Interviewer: The binder, a nanobody, covers a mostly helical surface of the plant protein RADIALIS-like 4.

The target sequence is: MASSSMSTSSWTAREDKQFEMALAKFDKDTPDRWQKIARAVGGKSTEEVKRHYELLLRDVNDIESGRYPQPRYRNTN

The starting nanobody is: QVQLQESGGGLVQAGGSLRLSCAASGNIFSNRLMGWYRQAPGKEREFVAAILTDGDAFYADSVKGRFTISRDNAKNTVYLQMNSLKPEDTAVYYCASGLGRYWGQGTQVTVSS

Modelled complex:
């Protein structure tokens, strides 16, 4: 199995979609927030969802710099 | 710089309708989920509705069947159509995006019995 950091994120378009939906629903910084989000996504640990959030926040910060990475679930051909 | 601005709030009698709008500056609208939240006095903010970039929408159970979220990508605007309003819908309604990073100032909705 390849260990490439970019191509092996292990997040499918469906998982990214579920992740963003869960983030919207579980919006408060409670002790169990990340457990709830991980449960909603399925197949990801609490640590994996927290890391994914930090990476996606970098994408959001890029909006202020004029770069606008698309979420993978957009699938607009 | 990203900004979100809500409008359309007001006073309405129970059973009535209101349509909220949220105008977004920049490309945050096209690239991320847009959501509506609300907070009544003395209560925690709660999720109301959200719409993904592909147009899929989802709702809190308390508003399903009564509220409809939609988006107009050409105008960078998301809407919340609120029908069959109840006094318990009274709250300040906030638009949010950017994984919770950007929030509007809120618009007051008051539903009188």
């Amino acid at each position: 199995m390849a260990s490439s950091s970019m191509s092996t994120s292990s997040w499918t378009a469906r998982e990214d979609k579920q992740f963003e939906m869960a983030l919207a629903k579980f919006d408060k910084d409670t002790p169990d927030r990340w457990q709830k989000i991980a449960r909603a996504v399925g197949g990801k640990s609490t640590e994996e969802v927290k890391r994914h959030y930090e990476l996606l926040l970098r994408d959001v910060n890029d909006i202020e710099s004029g770069r606008y990475p698309q979420p993978r679930y957009r699938n607009t051909n | 710089q990203v900004q979100l601005q809500e409008s359309g709030g007001g006073l309405v009698q129970a059973g009535g309708s209101l349509r909220l709008s949220c105008a977004a500056s920049g490309n945050i609208f096209s690239n991320r989920l847009m959501g509506w939240y609300r907070q009544a006095p003395g209560k925690e903010r709660e999720f109301v509705a959200a719409i993904l970039t592909d147009g899929d929408a989802f709702y809190a159970d308390s508003v399903k069947g009564r509220f409809t979220i939609s988006r107009d990508n050409a105008k960078n605007t998301v809407y919340l159509q609120m029908n069959s309003l109840k006094p318990e819908d009274t709250a300040v309604y906030y638009c949010a995006s950017g994984l919770g990073r950007y929030w509007g100032q809120g618009t007051q909705v008051t539903v009188s019995s």

What is that surface like?

Designer: It mixes hydrophobic residues such as Leu56 and Val60 with charged ones such as Lys17, Glu20 and Glu64. Every structure and outcome here is computed, not measured. Nanobody numbering is simply sequential.

Interviewer: Would threonine in place of Phe58, in CDR2, be a gain or a loss for binding?

Designer: A predicted gain, giving a new running best. Phenylalanine lies against target Met21, Ala24 and Lys25, while threonine reaches only Met21. The binder shifts and sheds some CDR1 contacts too. Those losses don't explain a gain, though a smaller side chain may let it settle better.

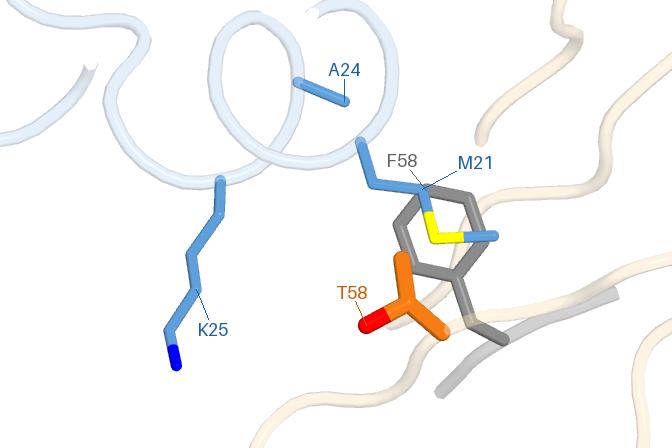
Threonine in place of Phe58 near target Met21, Ala24 and Lys25, with the old side chain gray, the new orange and target residues blue. The close-ups each come from a single predicted structure, whose polar contacts are dashed; the discussion ignores those that don't recur across predictions.

Interviewer: Suppose someone swaps in valine in place of Leu99, in CDR3. An upgrade?

Designer: No, a predicted wash, so leucine stays. Both touch target Leu23 and Leu56, and valine adds Tyr53 and Leu57 as the pose shifts. Either branched hydrophobic side chain seems to suit this patch.

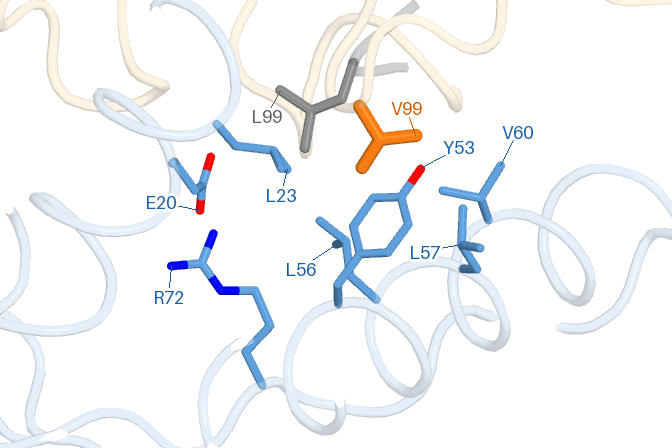
Valine in place of Leu99, near target Leu23, Tyr53, Leu56 and Leu57.

Interviewer: Rate proline in place of Arg32, tyrosine in place of Leu99 and glutamate in place of Arg101: helps, hurts or neutral?

Designer: Predicted to hurt badly, with no reliable placement of the binder. Beforehand, CDR1's Arg32 touches target Val60, Leu99 meets the leucine patch, and CDR3's Arg101 bonds with target Asn61 and Glu64. Glutamate could repel Glu64 and proline could distort the loop, but the swaps can't be separated.

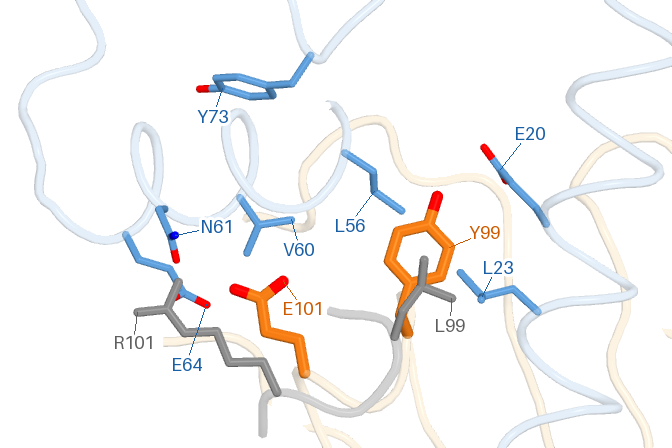
Tyrosine in place of Leu99 and glutamate in place of Arg101, near target Leu56, Asn61 and Glu64.

Interviewer: Glutamate in place of Ser30, asparagine in place of Leu33 and arginine in place of Leu52: gain or loss?

Designer: A large predicted loss, and the pose becomes uncertain. Ser30 has no stable contact, but CDR1's Leu33 and CDR2's Leu52 both cover target Glu20 and Met21. Polar replacements may spoil that packing, and arginine would bring positive charge near target Lys17.

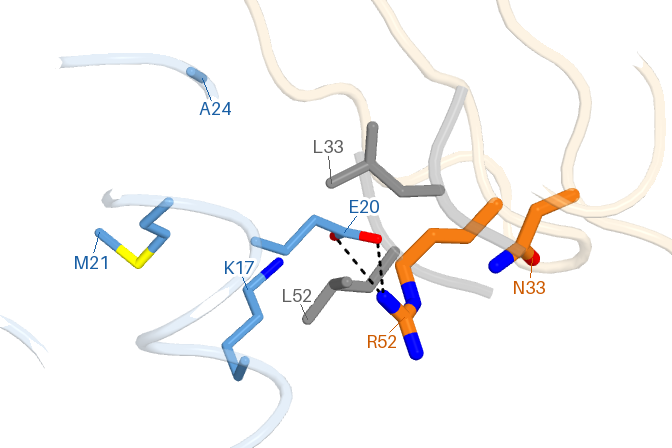
Arginine in place of Leu52 and asparagine in place of Leu33, near target Lys17, Glu20 and Met21.

Interviewer: Would leucine in place of Asn31, leucine in place of Arg101 and phenylalanine in place of Tyr102 be an upgrade?

Designer: Yes, a predicted upgrade, and all three join the running best. Position 31 has no lasting contact either way. In CDR3, Leu101 trades arginine's bonds to target Asn61 and Glu64 for contact with Leu57, and Phe102 still touches Glu64 without tyrosine's hydrogen bond. Binder Val2 gains a backbone hydrogen bond with Glu64, and binder Phe29 reaches target Leu56. Added hydrophobic packing may outweigh the lost polar bonds.

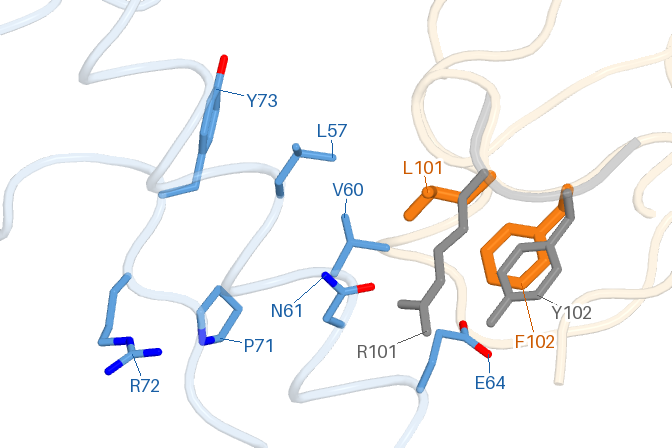
Leucine in place of Arg101 and phenylalanine in place of Tyr102, near target Leu57, Asn61 and Glu64.

Interviewer: How do you rate lysine in place of Arg32, tyrosine in place of Leu33 and phenylalanine in place of Leu101?

Designer: They hurt greatly in the prediction, leaving no trustworthy pose. In the running best, Arg32 forms a salt bridge with target Glu20, Leu33 touches that glutamate, and Leu101 meets target Leu57. Lysine keeps the charge with a different shape, and the rings may be too bulky.

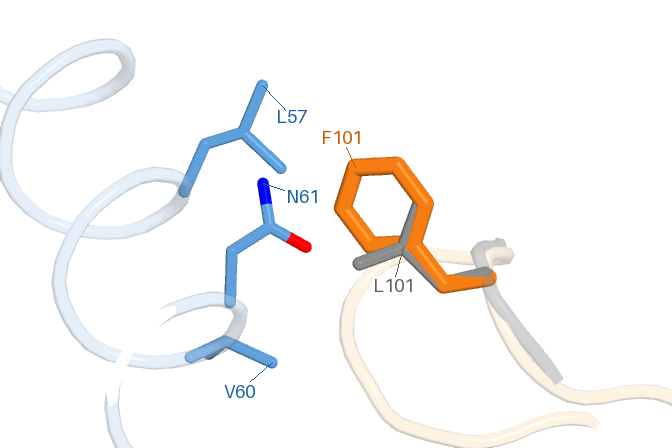
Phenylalanine in place of Leu101, laid onto the earlier pose near target Leu57, Val60 and Asn61.

Interviewer: Is glutamine in place of Asp56, in CDR2, a gain or a loss?

Designer: Neither, as modelled, so aspartate stays. Its salt bridge with target Lys17 gives way to glancing contact with Lys17 and Met21. The bridge may be dispensable because binder Asp54 also pairs with that lysine.

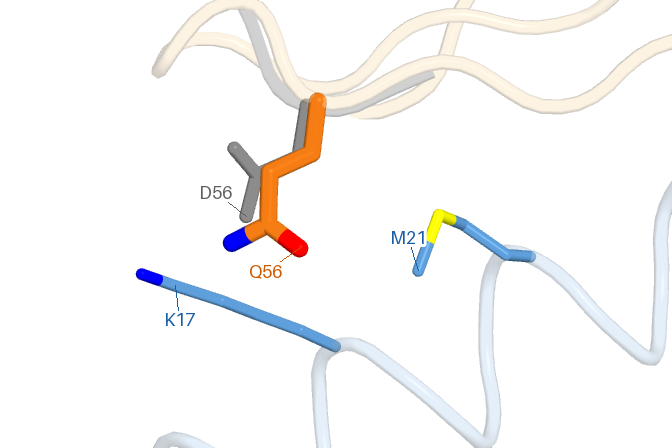
Glutamine in place of Asp56, near target Lys17 and Met21.

Interviewer: Suppose CDR1 takes methionine in place of Ser30, alanine in place of Arg32 and methionine in place of Leu33. An upgrade?

Designer: No, a steep predicted downgrade. Met33 extends from target Glu20 to Leu23 and Ala24, but Ser30's hydrogen bond to target Glu64 and Arg32's salt bridge vanish. Binder Phe29 also leaves target Leu56, Asp59 and Val60, with binder Leu31 partly taking over. The rearranged loop apparently cannot replace what it loses.

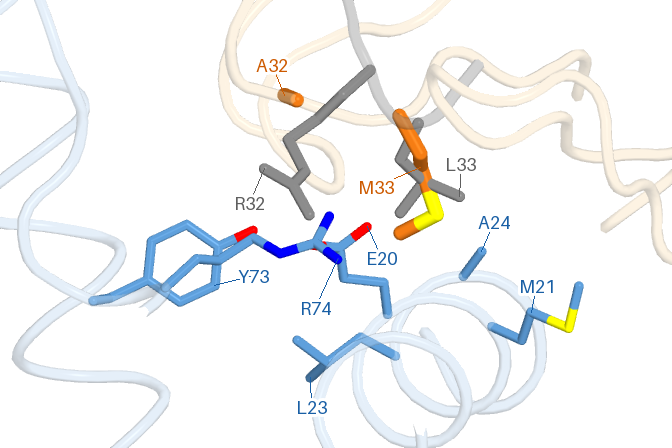
Methionine in place of Leu33 and alanine in place of Arg32, near target Glu20, Leu23 and Ala24.

Interviewer: Serine in place of Arg32, asparagine in place of Asp54 and tyrosine in place of Leu101: helps, hurts or neutral?

Designer: Expected to hurt severely, with no dependable binding position. The mutant removes the charges behind two salt bridges, Arg32's to target Glu20 and Asp54's to target Lys17, and adds bulk beside target Leu57. Any of these could contribute.

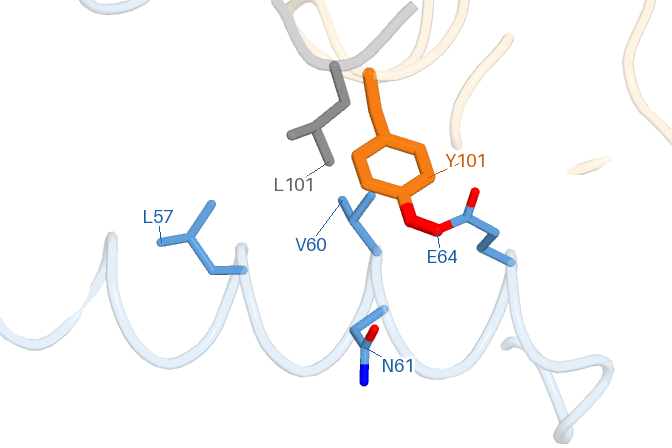
Tyrosine in place of Leu101, near target Leu57, Val60, Asn61 and Glu64.

Interviewer: Would glutamine in place of Asn27, in CDR1, be a gain or a loss?

Designer: Neither, by prediction, and the running best stands. The longer side chain keeps target Ile63, reaches Glu64 and hydrogen-bonds to Tyr68. The contacts don't explain why that brings no benefit.

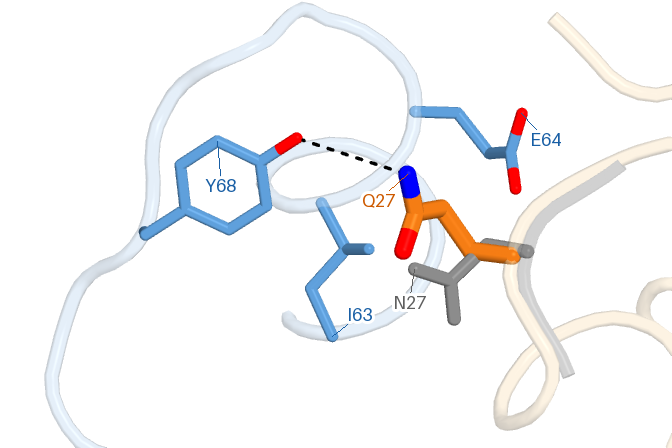
Glutamine in place of Asn27, near target Ile63, Glu64 and Tyr68.

Interviewer: Are glutamate in place of Ala50, methionine in place of Leu52 and arginine in place of Leu101 an upgrade?

Designer: No, a major predicted downgrade, and the pose is unresolved. CDR2's Ala50 only grazes target Ala24, so glutamate might bury a charge there. Leu52's fit against target Lys17, Glu20 and Met21 and Leu101's against Leu57 are also at stake. Arginine occupied 101 in earlier confidently placed designs, so it is not an obvious culprit.

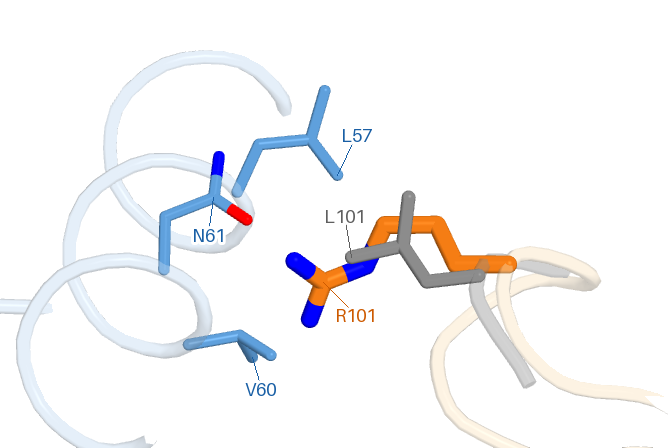
Arginine in place of Leu101, laid onto the earlier pose near target Leu57, Val60 and Asn61.

Interviewer: Rate glutamine in place of Asn27, phenylalanine in place of Leu52 and aspartate in place of Thr58.

Designer: Predicted to help, and this mutant becomes the running best. Asp58 trades contact with target Met21 for a salt bridge with Lys25. Phe52 rests against target Lys17 and Glu20, leaving Met21 to binder Leu33. Gln27 keeps target Ile63 and adds a backbone hydrogen bond with Glu64. Since glutamine alone was neutral, the CDR2 swaps are the likelier contributors.

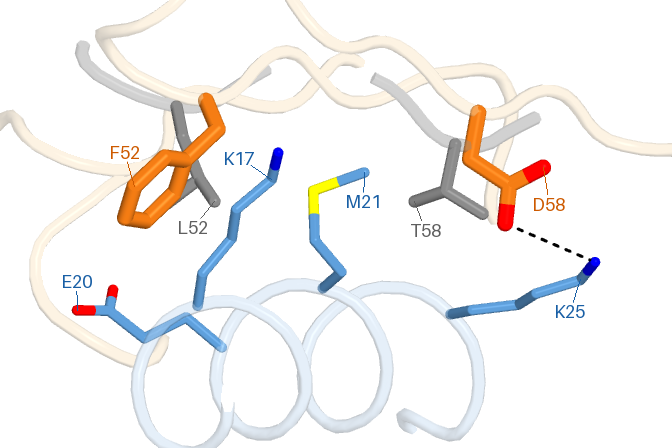
Phenylalanine in place of Leu52 and aspartate in place of Thr58, near target Lys17, Glu20, Met21 and Lys25.

Interviewer: Asparagine in place of Gln27, glycine in place of Ser30 and tyrosine in place of Asp58: gain or loss?

Designer: A heavy loss in the prediction. Asn27 only skims target Ile63 and Glu64, Gly30 loses serine's hydrogen bond to Glu64, and Tyr58 exchanges the bridge to target Lys25 for contact with Met21. Weakening both ends of the interface together probably accounts for it.

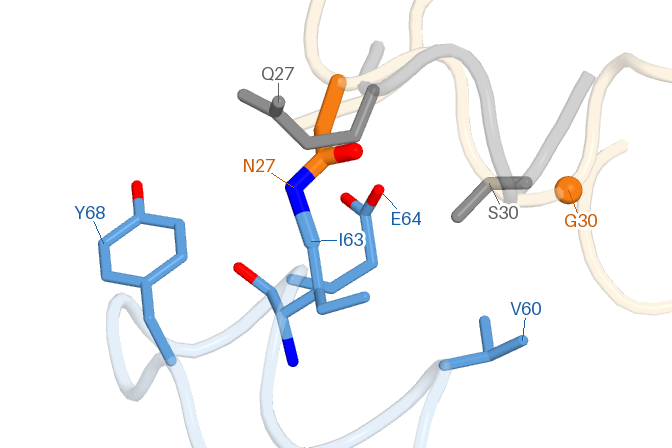
Asparagine in place of Gln27 and glycine in place of Ser30, near target Ile63 and Glu64.

Interviewer: Suppose someone tries tyrosine in place of Asp54, threonine in place of Gly98 and methionine in place of Leu99. An upgrade?

Designer: No, a predicted downgrade. Tyr54 touches target Lys17 but cannot form a salt bridge. In CDR3, position 98 makes only faint contact either way, while Met99 keeps target Glu20, Leu23 and Leu56 but loses Leu57 and Val60. Lost charge pairing and reduced hydrophobic coverage are both plausible causes.

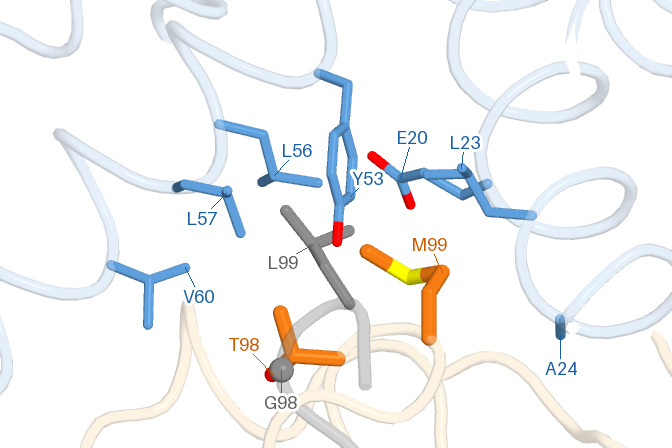
Methionine in place of Leu99 and threonine in place of Gly98, near target Leu23, Leu56, Leu57 and Val60.

Interviewer: Does leucine in place of Phe52 help, hurt or change nothing?

Designer: It is predicted to hurt. Leucine keeps target Lys17 but touches Met21 instead of Glu20, and binder Asp54 and Leu99 lose packing against Lys17 and Glu20 respectively. This lone swap shows that phenylalanine contributes here, perhaps because its broad ring fits the carbon stems of those charged side chains.

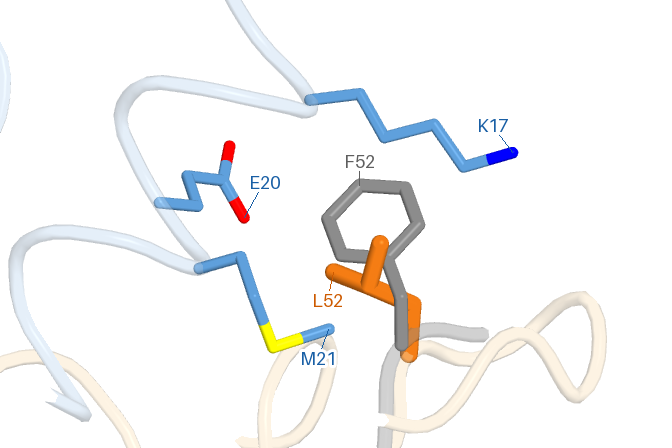
Leucine in place of Phe52, near target Lys17, Glu20 and Met21.

Interviewer: Would tyrosine in place of Arg32, isoleucine in place of Leu33 and leucine in place of Phe52 be a gain or a loss?

Designer: A predicted loss. Tyr32 gives up the bridge to target Glu20 for contact with Val60 and a hydrogen bond to Glu64. Ile33 keeps Glu20 but loses target Met21 and Ala24. Leu52 again favors Met21 over Glu20 and is unfavorable alone, so the cost of the CDR1 swaps is unclear.

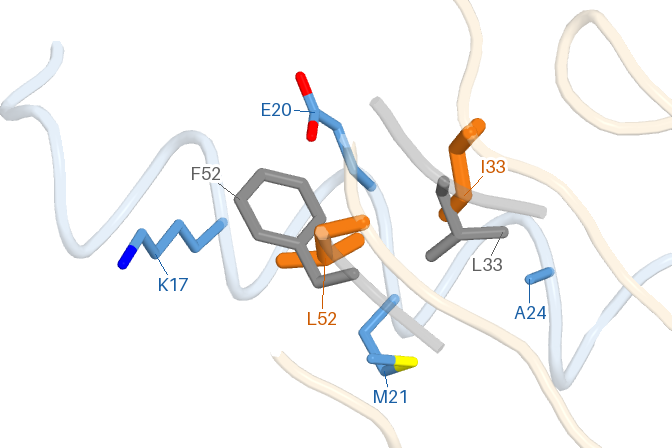
Leucine in place of Phe52 and isoleucine in place of Leu33, near target Lys17, Glu20, Met21 and Ala24.

Interviewer: Are tyrosine in place of Phe29, histidine in place of Ser30 and tyrosine in place of Leu101 an upgrade?

Designer: No, a downgrade as computed. Phe29 spans target Leu56, Asp59, Val60 and Ile63, whereas tyrosine keeps only Ile63, perhaps because its hydroxyl resists burial. His30 touches target Val60 and Ile63 but loses the Glu64 hydrogen bond. Tyr101 leaves target Leu57 and bonds to Asn61, which apparently doesn't compensate.

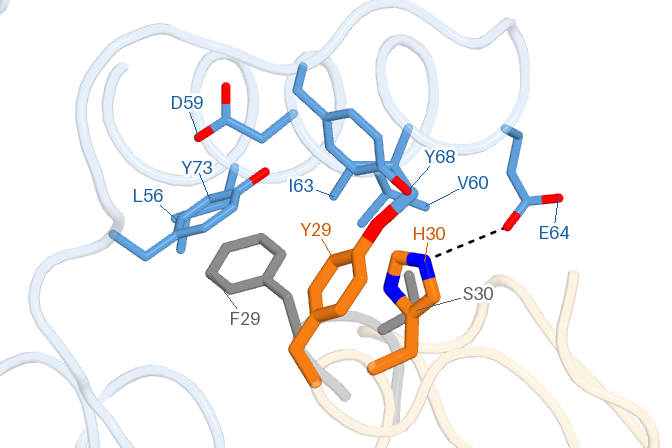
Tyrosine in place of Phe29 and histidine in place of Ser30, near target Leu56, Val60, Ile63 and Glu64.

Interviewer: Which design comes out best overall?

Designer: The one carrying Gln27, Leu31, Phe52, Asp58, Leu101 and Phe102. It is predicted to bind far better than the start, with a confidently modelled interface.

Its sequence is: QVQLQESGGGLVQAGGSLRLSCAASGQIFSLRLMGWYRQAPGKEREFVAAIFTDGDADYADSVKGRFTISRDNAKNTVYLQMNSLKPEDTAVYYCASGLGLFWGQGTQVTVSS

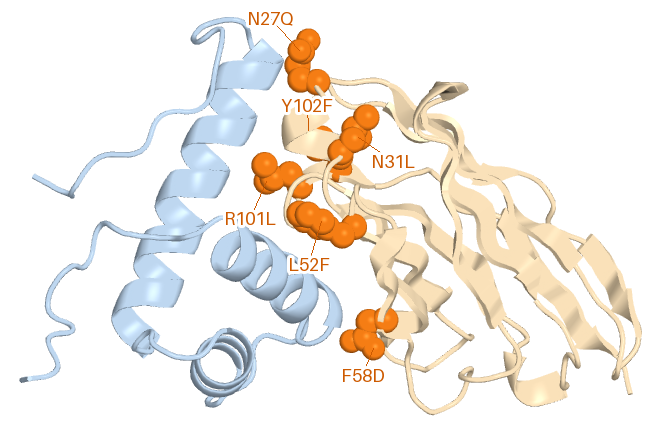
The final complex, with the target pale blue, the binder pale orange and side chains that differ from the start as orange spheres.

Interviewer: What does this target want from a binder?

Designer: The predictions favor hydrophobic side chains at binder positions 29, 99, 101 and 102, covering the target patch around Leu56, Leu57 and Val60. On the other helix, they favor Leu33 over target Met21 and Ala24, and Phe52 against Lys17 and Glu20.

Complementary charges complete the fit: binder Arg32 for target Glu20, Asp54 for Lys17 and Asp58 for Lys25. Binder Ser30 hydrogen-bonds to target Glu64, and framework Tyr37, Arg45 and Phe47 hold the target from Ala24 to Lys28. Positions 27 and 56 each tolerate glutamine, and 99 tolerates valine.

The predictions disfavor replacing Arg32, Leu33 or Ser30 and putting rings at 58 or 101. Most of that evidence comes from combined swaps, so the clearest single-position preferences are threonine over phenylalanine at 58 and phenylalanine over leucine at 52.